# A nanobody against a RelE/ParE family toxin

An aspartate stands at the edge of the site, its negative charge right beside a patch of hydrophobic side chains. It belongs to the target, a bacterial type II toxin-antitoxin system toxin of the RelE/ParE family, and the binder is a 124-residue nanobody.

Target sequence: MTPVRFLRDAQRELVETARYYERCSSGLGGSFLDEIARVVEFLSNHPEAGRPLGSGYRRLLAQRFPYALIYRVTDKGVICVAVAHARRDPGYWRRRNRRST

Starting nanobody: QVQLQESGGGLVQAGDSLRLSCAASGRTFGIREMGWFRQAPGKEREFVAGIILAFNLTHYADFVKGRFTISRDNVKNTVYLQMNSLKPEDTAVYYCAAGNRVLYSTNAEAWDYWGQGTQVTVSS

Computed backbone of the complex, before any changes:
Amino acid sequence: MTPVRFLRDAQRELVETARYYERCSSGLGGSFLDEIARVVEFLSNHPEAGRPLGSGYRRLLAQRFPYALIYRVTDKGVICVAVAHARRDPGYWRRRNRRST
Amino acid sequence: QVQLQESGGGLVQAGDSLRLSCAASGRTFGIREMGWFRQAPGKEREFVAGIILAFNLTHYADFVKGRFTISRDNVKNTVYLQMNSLKPEDTAVYYCAAGNRVLYSTNAEAWDYWGQGTQVTVSS
């Protein structure tokens, strides 16, 4: 299985989004994180499954929430650079530092 | 089907540190989150810290204020609670808990599996 790591900004997005959903309904934050965990597991087995976005980035949509993982495949594994709402500006994450925490 | 065993409790003085351990055994492959609760005499069991295993994502009760750190062993299904700057108010039975899904919850009723607890006593 290919290791999957999250940049600090992507980790922050995970937490902020889970907190948002938990405020909407008790348990919904956990459901969101569980869905992202399922996507990560799929990605670790199929790192090139996401739609190419150019410049080495790919996008893989979650099924139960309007979110996607934006990531790159490297020789050391997968680096998730964003956990992005599907309707957000598709390039907002391109200015991020690609170094992880 | 999952057994949790805490260790590391004891009697310490205010300001001391303690490290609790929780080892999970049995059908552990389905566990997605582990955490710690505590219960002082006459009080309800309260959430202390949790770790979502897929992300190594930690979350803490507000009273922790950076004094406690939850972590995990990558090889064993073991989590730790490093407790620093202990206060008499931290005196409680500490319980390990685990869930079959990502819970992200402070509600004890949401957690599927529980240990027997380990006593932590902090004297002044």
């Amino acid at each position: 299985m290919t290791p999957v790591r999250f940049l600090r900004d992507a980790q922050r997005e995970l937490v902020e989004t889970a907190r948002y959903y938990e405020r909407c309904s008790s348990g919904l934050g956990g459901s969101f994180l569980d869905e992202i965990a399922r996507v990560v597991e799929f990605l670790s087995n199929h790192p090139e499954a996401g739609r190419p976005l150019g410049s080495g980035y790919r996008r893989l949509l979650a099924q139960r929430f309007p979110y996607a993982l934006i990531y790159r495949v490297t020789d050391k594994g997968v680096i998730c650079v964003a956990v992005a709402h599907a309707r957000r500006d598709p390039g907002y994450w391109r200015r991020r530092n690609r170094r992880s925490t | 089907q999952v057994q949790l065993q805490e260790s590391g409790g004891g009697l310490v003085q205010a300001g001391d540190s303690l490290r609790l351990s929780c080892a999970a055994s049995g059908r552990t492959f389905g566990i997605r989150e582990m955490g710690w609760f505590r219960q002082a005499p006459g009080k309800e069991r309260e959430f202390v810290a949790g770790i979502i295993l897929a992300f190594n994502l930690t979350h803490y009760a507000d009273f922790v204020k950076g004094r406690f750190t939850i972590s995990r062993d990558n090889v064993k299904n073991t989590v730790y609670l490093q407790m620093n700057s202990l206060k008499p108010e931290d005196t409680a039975v500490y319980y390990c808990a685990a869930g079959n899904r990502v819970l992200y919850s402070t509600n004890a009723e949401a957690w599927d599996y529980w240990g027997q607890g380990t006593q932590v006593t902090v004297s002044s």

All structures and binding effects here come from computation, and none is an experimental measurement. Residues are numbered sequentially along each chain, without an antibody numbering scheme.

At the start, binder Arg32 in CDR1 forms a salt bridge with that aspartate, target Asp34. Phe55 in CDR2 lies against target Phe6, Leu14, Leu33, Ile36 and Ala37. In CDR3, Val102 meets target Leu33 and Tyr104 meets target Arg19. Each variant is built on, and compared with, the best design so far, called the incumbent.

## CDR2 and its CDR3 neighbours

What happens with L57R in CDR2 and L103V in CDR3?

Result: Predicted affinity decreases. Binder Leu57 only grazes target Val15, and arginine does little more, brushing Gln11 and Val15. Val103 comes just within reach of target Gly30. The nanobody shifts and its Tyr104 leaves target Arg19, so it seems to trade real packing for glancing contacts.

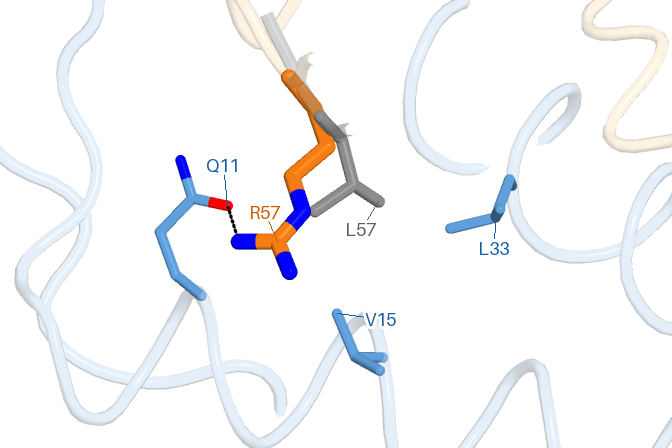
L57R near target Gln11, Val15 and Leu33, with the old side chain gray, the new one orange and target residues blue, as in all close-ups. These views use one predicted model apiece and draw its polar contacts as dashes; the text counts only contacts that most of the models share.

How does the pair N56E in CDR2 and N100T in CDR3 fare?

Result: Predicted affinity increases, and this variant becomes the incumbent. Neither position holds a steady contact with the target, before or after. Elsewhere, binder Arg101 settles against target Glu22, while Val102 loosens from target Leu33. The effect may be indirect, through loop shape, and cannot be assigned to either change.

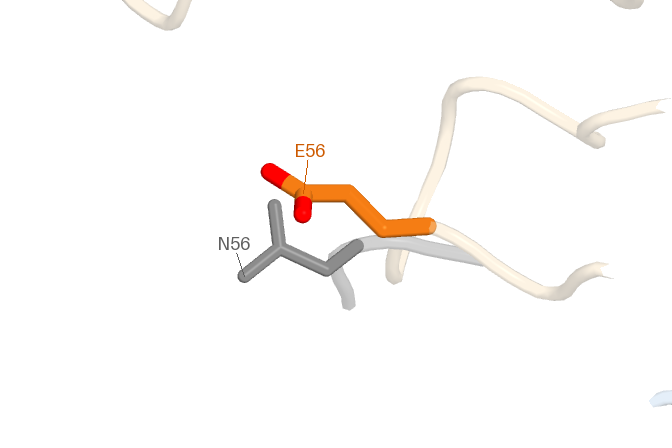
N56E, with no target residue near enough to be drawn.

What follows from F55L in CDR2 together with A110V in CDR3?

Result: The predicted affinity rises, and both changes are carried forward. Binder Leu55 keeps the phenylalanine's contacts with target Leu14, Ile36 and Ala37 but gives up Phe6 and Leu33, and Leu57 loses its packing on target Gln11. Position 110 stays clear of the target. Leucine may fit this hydrophobic hollow more comfortably than a rigid ring, though its share of the gain is unknown.

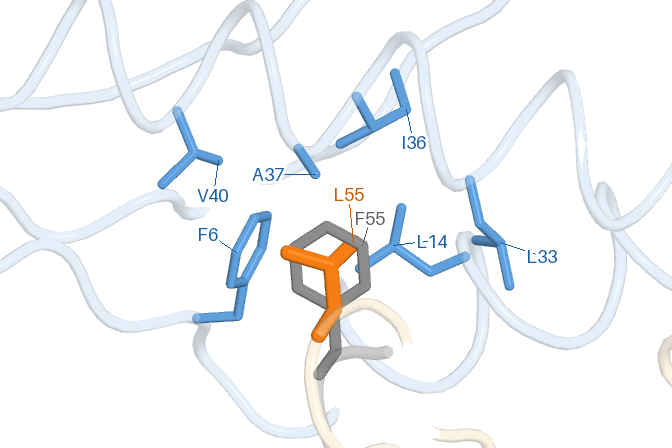
F55L among target Phe6, Leu14, Leu33, Ile36, Ala37 and Val40.

And L55V with L57F, both in CDR2?

Result: This pair lowers predicted affinity. Binder Val55 retains target Leu14 but loses Ile36 and Ala37, probably because it is too short. Phe57 rests on target Phe6, Gln11 and Leu14, where leucine covers Leu14, Val15 and Leu33. Binder Tyr104 also loses target Arg19.

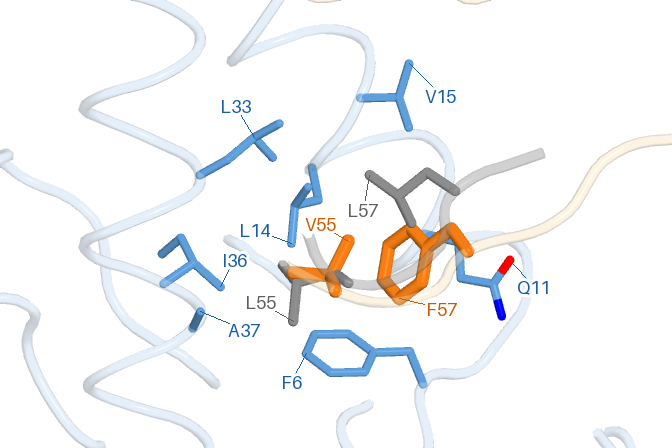
L57F and L55V with target Phe6, Gln11, Leu14, Val15, Leu33, Ile36 and Ala37.

## CDR3 beside target Val15 and Arg19

What do V102H and Y104D do?

Result: Predicted affinity decreases sharply. Binder Val102 lightly touches the target around Leu33, whereas histidine finds no steady partner. Tyr104 lies across target Val15 and Arg19, but aspartate hardly reaches Arg19 despite its opposite charge. A new backbone hydrogen bond between binder Leu103 and target Arg19 apparently cannot make up for the lost packing.

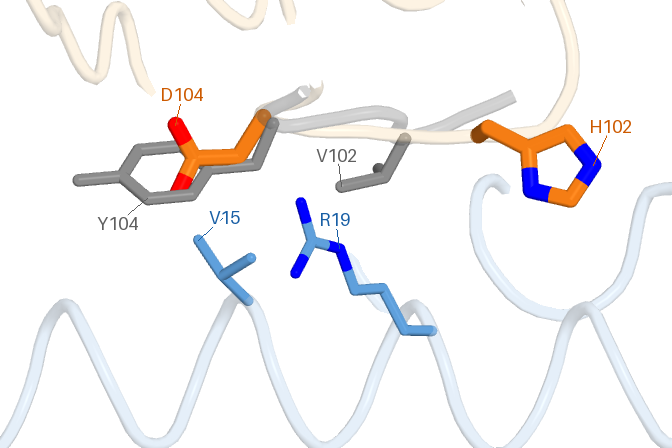
V102H and Y104D near target Val15 and Arg19, with the old binder laid onto the new pose.

What about Y104H alone?

Result: Predicted affinity increases, making this the new incumbent. Histidine covers target Val15 and Arg19 as tyrosine does, and binder Leu57 regains target Gln11. A flat ring can lie along an arginine side chain, and the smaller ring may let the neighbouring loop seat better.

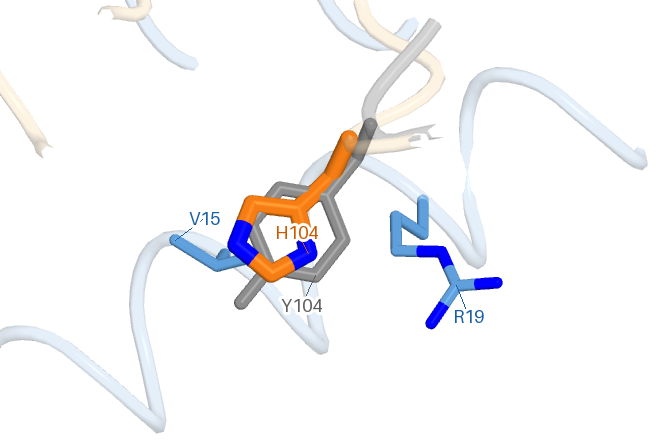
Y104H beside target Val15 and Arg19.

## The charged residues Asp34, Glu22 and Arg19 of the target

How does R32W in CDR1 combine with H104N?

Result: There is a large drop in predicted affinity. Binder Arg32 rests on target Gly30 and pairs with Asp34; tryptophan spreads over Glu22, Gly29, Gly30 and Leu33 but cannot form a salt bridge. Asn104 keeps target Val15 and loses Arg19. The pose moves, with binder Leu57 leaving target Leu14 and Val15, and new packing by Leu103 does not appear to compensate.

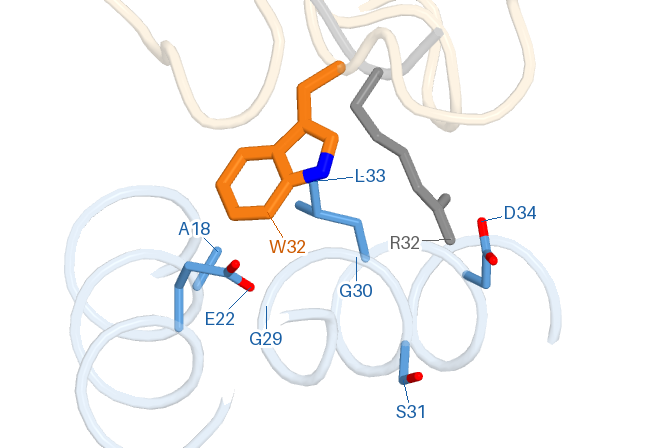
R32W with target Ala18, Glu22, Gly29, Gly30, Ser31, Leu33 and Asp34.

What does R32N do by itself?

Result: Predicted affinity falls steeply. The shorter, neutral asparagine only skims target Asp34, losing both the salt bridge and the packing on Gly30. Binder His104 also slips off target Arg19. This single change suggests that arginine's reach and charge help anchor the whole interface.

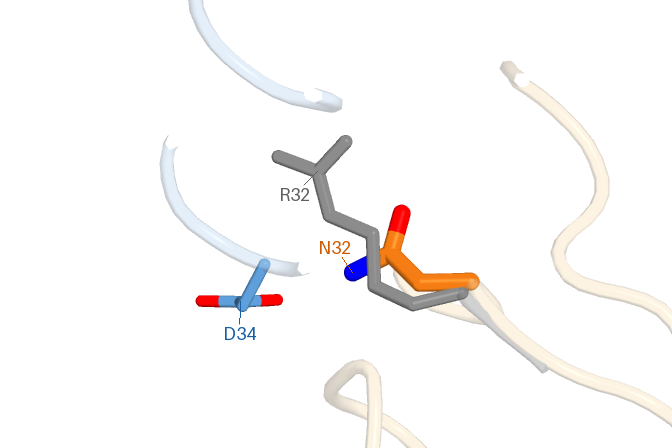
R32N near target Asp34, with the old binder laid onto the new pose.

What is the effect of R101E and L103M in CDR3?

Result: A large decrease in predicted affinity follows. Binder Arg101 packs against target Glu22, forms a salt bridge with it and hydrogen-bonds to Ser26. Glutamate keeps the packing and hydrogen bond but puts negative charge next to Glu22. Since Met103 preserves the backbone hydrogen bond to target Arg19, repulsion is the likelier cause.

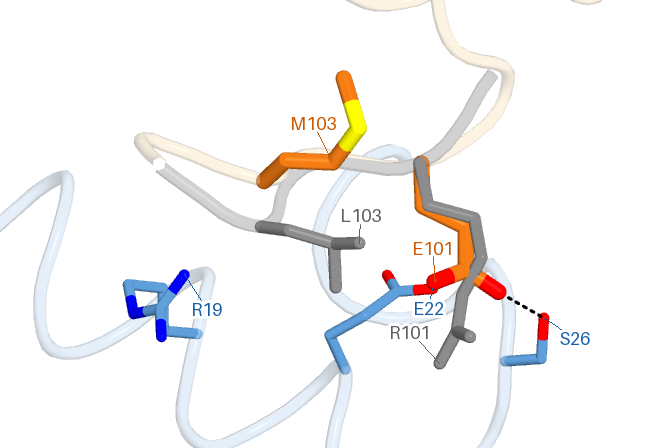
R101E and L103M with target Arg19, Glu22 and Ser26.

How do R32T in CDR1 and A54D in CDR2 fare?

Result: Predicted affinity is much lower. The variant cannot be placed reliably, so its contacts are unknown. Threonine removes the charge that pairs with target Asp34, and aspartate replaces a small side chain resting on target Leu33, close to that same acid. Either could plausibly unsettle the complex.

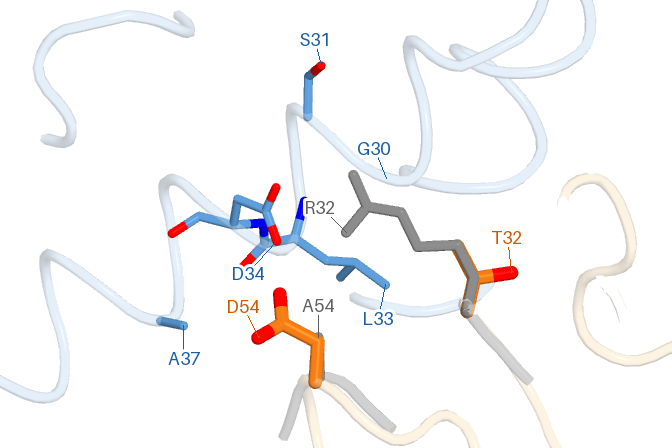
R32T and A54D, laid onto the incumbent's pose, with target Gly30, Ser31, Leu33, Asp34 and Ala37.

What comes of H104V?

Result: Predicted affinity decreases. Valine contacts target Ala18 and Arg19, with a backbone hydrogen bond to the latter, but gives up Val15. Binder Arg32, Ala54 and Leu55 lose packing on target Gly30, Leu33 and Leu14, respectively. A ring seems better shaped to span Val15 and Arg19.

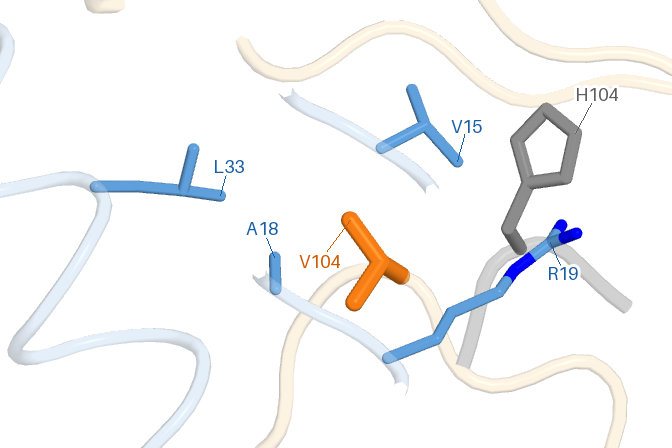
H104V with target Val15, Ala18, Arg19 and Leu33.

And R101G?

Result: The change reduces predicted affinity. With no side chain, glycine loses the contacts with target Glu22 and Ser26. Other contacts rearrange: binder Ile52 meets target Leu33 as Ala54 and Val102 leave it, and Arg32 hydrogen-bonds to the backbone of target Gly30. The decrease is smaller than for the Glu101 variant, consistent with repulsion adding to the cost of a lost salt bridge.

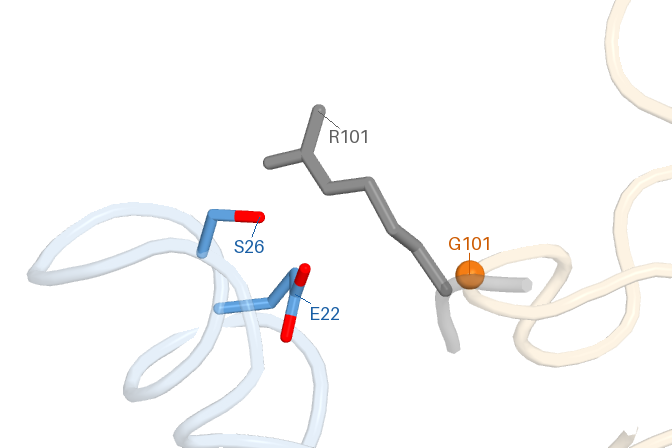
R101G near target Glu22 and Ser26.

## Around target Leu33 and Val15

What happens when R32M in CDR1 joins I52H in CDR2?

Result: Predicted affinity drops a long way, and no dependable pose emerges. Methionine is long like arginine but has no charge to offer target Asp34. Histidine brings polarity where binder Ile52 grazes the hydrophobic target residues Val15 and Leu33. Their separate effects cannot be told apart.

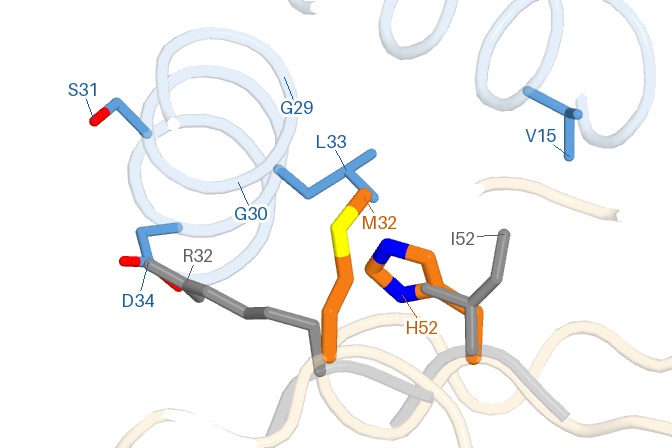
R32M and I52H, laid onto the incumbent's pose, with target Val15, Gly29, Gly30, Ser31, Leu33 and Asp34.

What do V102S and L103D bring to CDR3?

Result: They bring a large decrease in predicted affinity. Binder Ser102 hydrogen-bonds to target Asp34 instead of packing on Leu33. Asp103 just brushes target Gly30, and the backbone hydrogen bond to Arg19 is gone. The nanobody shifts, and its Arg32, Ala54 and Leu55 each lose packing, which the new polar contact seems unable to repay.

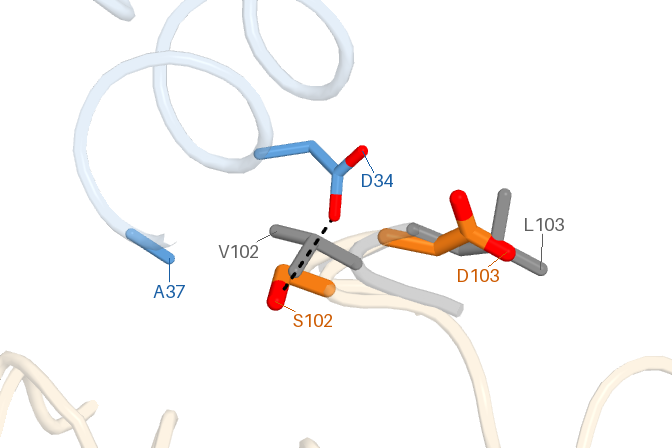
V102S and L103D near target Asp34 and Ala37, with the old binder laid onto the new pose.

How does L57S in CDR2 go with H104K in CDR3?

Result: Predicted affinity decreases greatly, and the binder's placement is uncertain. In the incumbent, Leu57 covers target Gln11, Leu14 and Val15, a surface that serine is probably too small and polar to cover. Lysine would also set a positive charge beside target Arg19.

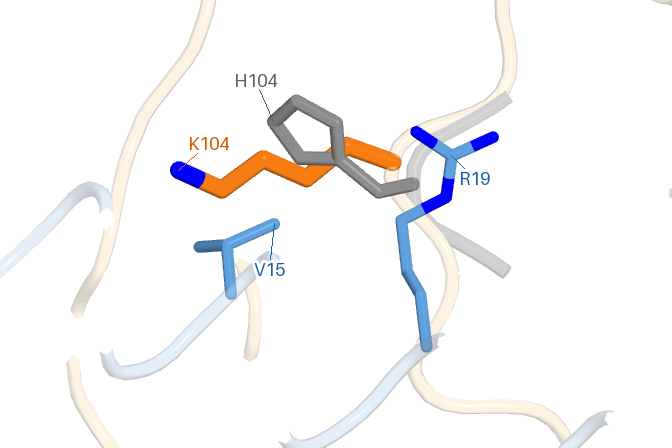
H104K, laid onto the incumbent's pose, beside target Val15 and Arg19.

What about R32L in CDR1 with L55I in CDR2?

Result: The pair is far weaker in predicted affinity. Binder Leu32 still rests on target Gly30 but cannot pair with Asp34. Ile55 holds target Leu14 and Ala37 while missing Ile36, and binder Leu57, Val102 and His104 also lose packing. Given R32N, the missing salt bridge could explain much of this.

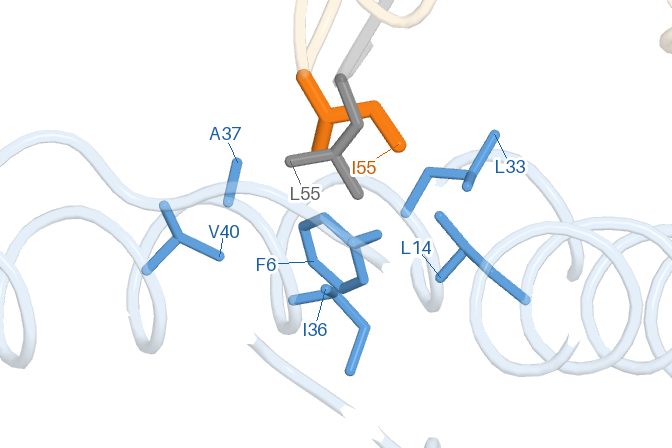
L55I among target Phe6, Leu14, Leu33, Ile36, Ala37 and Val40.

What does A54N do in CDR2?

Result: Predicted affinity decreases sharply. Asparagine exchanges alanine's packing on target Leu33 for a hydrogen bond to Asp34. Binder Ile52 gains Leu33, but Leu55, Val102 and His104 lose target Leu14, Leu33 and Arg19, respectively. The larger, polar side chain probably keeps the loops from seating closely.

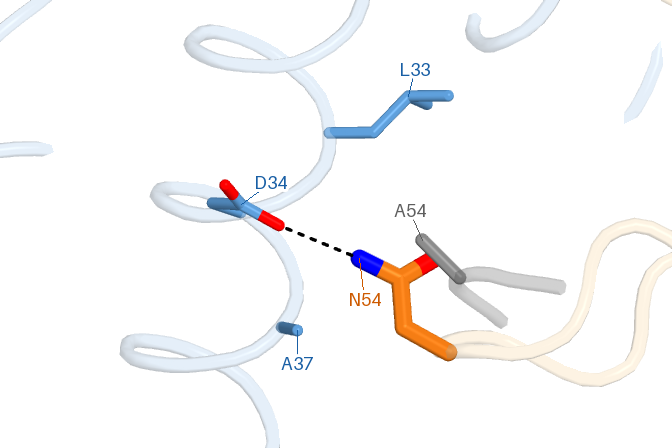
A54N with target Leu33, Asp34 and Ala37.

How do R32Y in CDR1 and V102T in CDR3 fare?

Result: The loss in predicted affinity is large. Binder Tyr32 keeps target Gly30 without the salt bridge to Asp34. Thr102, close to valine in shape but more polar, loses target Leu33. Binder Leu103 gains packing on target Ala18 and Arg19, while His104 trades its packing on Arg19 for a backbone hydrogen bond. These gains apparently fall short of the losses.

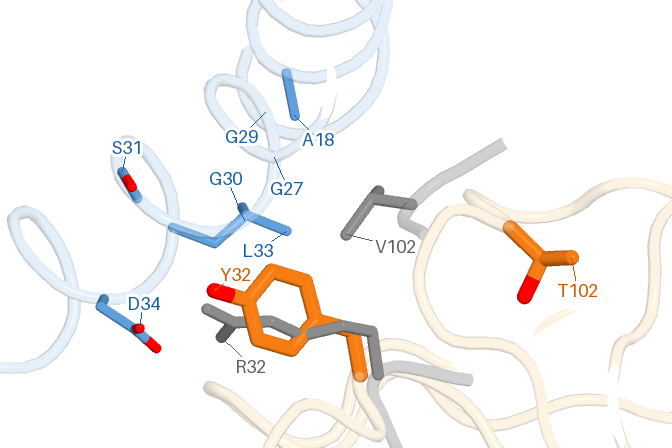
R32Y and V102T with target Ala18, Gly27, Gly29, Gly30, Ser31, Leu33 and Asp34.

## What this target wants from a binder

The best design overall carries F55L, N56E, N100T, Y104H and A110V. Its predicted affinity is far higher than that of the start, and its interface is modelled with confidence.

Final nanobody: QVQLQESGGGLVQAGDSLRLSCAASGRTFGIREMGWFRQAPGKEREFVAGIILALELTHYADFVKGRFTISRDNVKNTVYLQMNSLKPEDTAVYYCAAGTRVLHSTNAEVWDYWGQGTQVTVSS

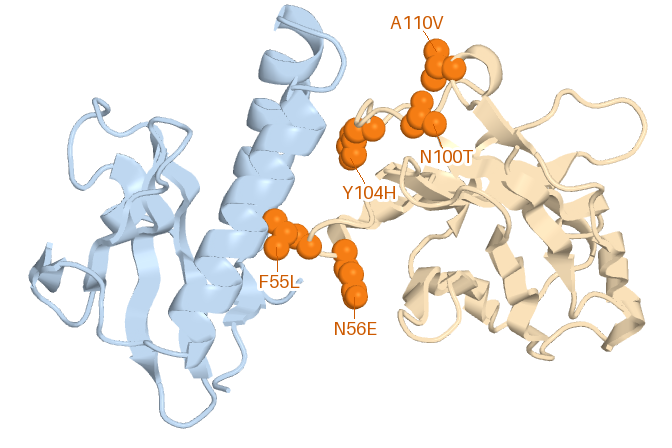
The final complex, with the target pale blue, the binder pale orange and the side chains that differ from the start as orange spheres.

The predictions favor a hydrophobic centre flanked by salt bridges. Binder Arg32 pairs with target Asp34, and every variant replacing it fares far worse. Binder Arg101 pairs with target Glu22 and reaches Ser26.

In the centre, they favor modest nonpolar side chains on the binder: Ala54 and Val102 against target Leu33, Leu55 against Leu14, Ile36 and Ala37, and Leu57 against Gln11, Leu14 and Val15. Binder position 104 does best with a small ring across target Val15 and Arg19, next to the backbone hydrogen bond from Leu103. Glu56, Thr100 and Val110 come along in improved variants, but their individual value is unknown.

The predictions argue against removing either arginine, placing an acid beside target Glu22, or trading the packing on target Leu33 for a hydrogen bond to Asp34.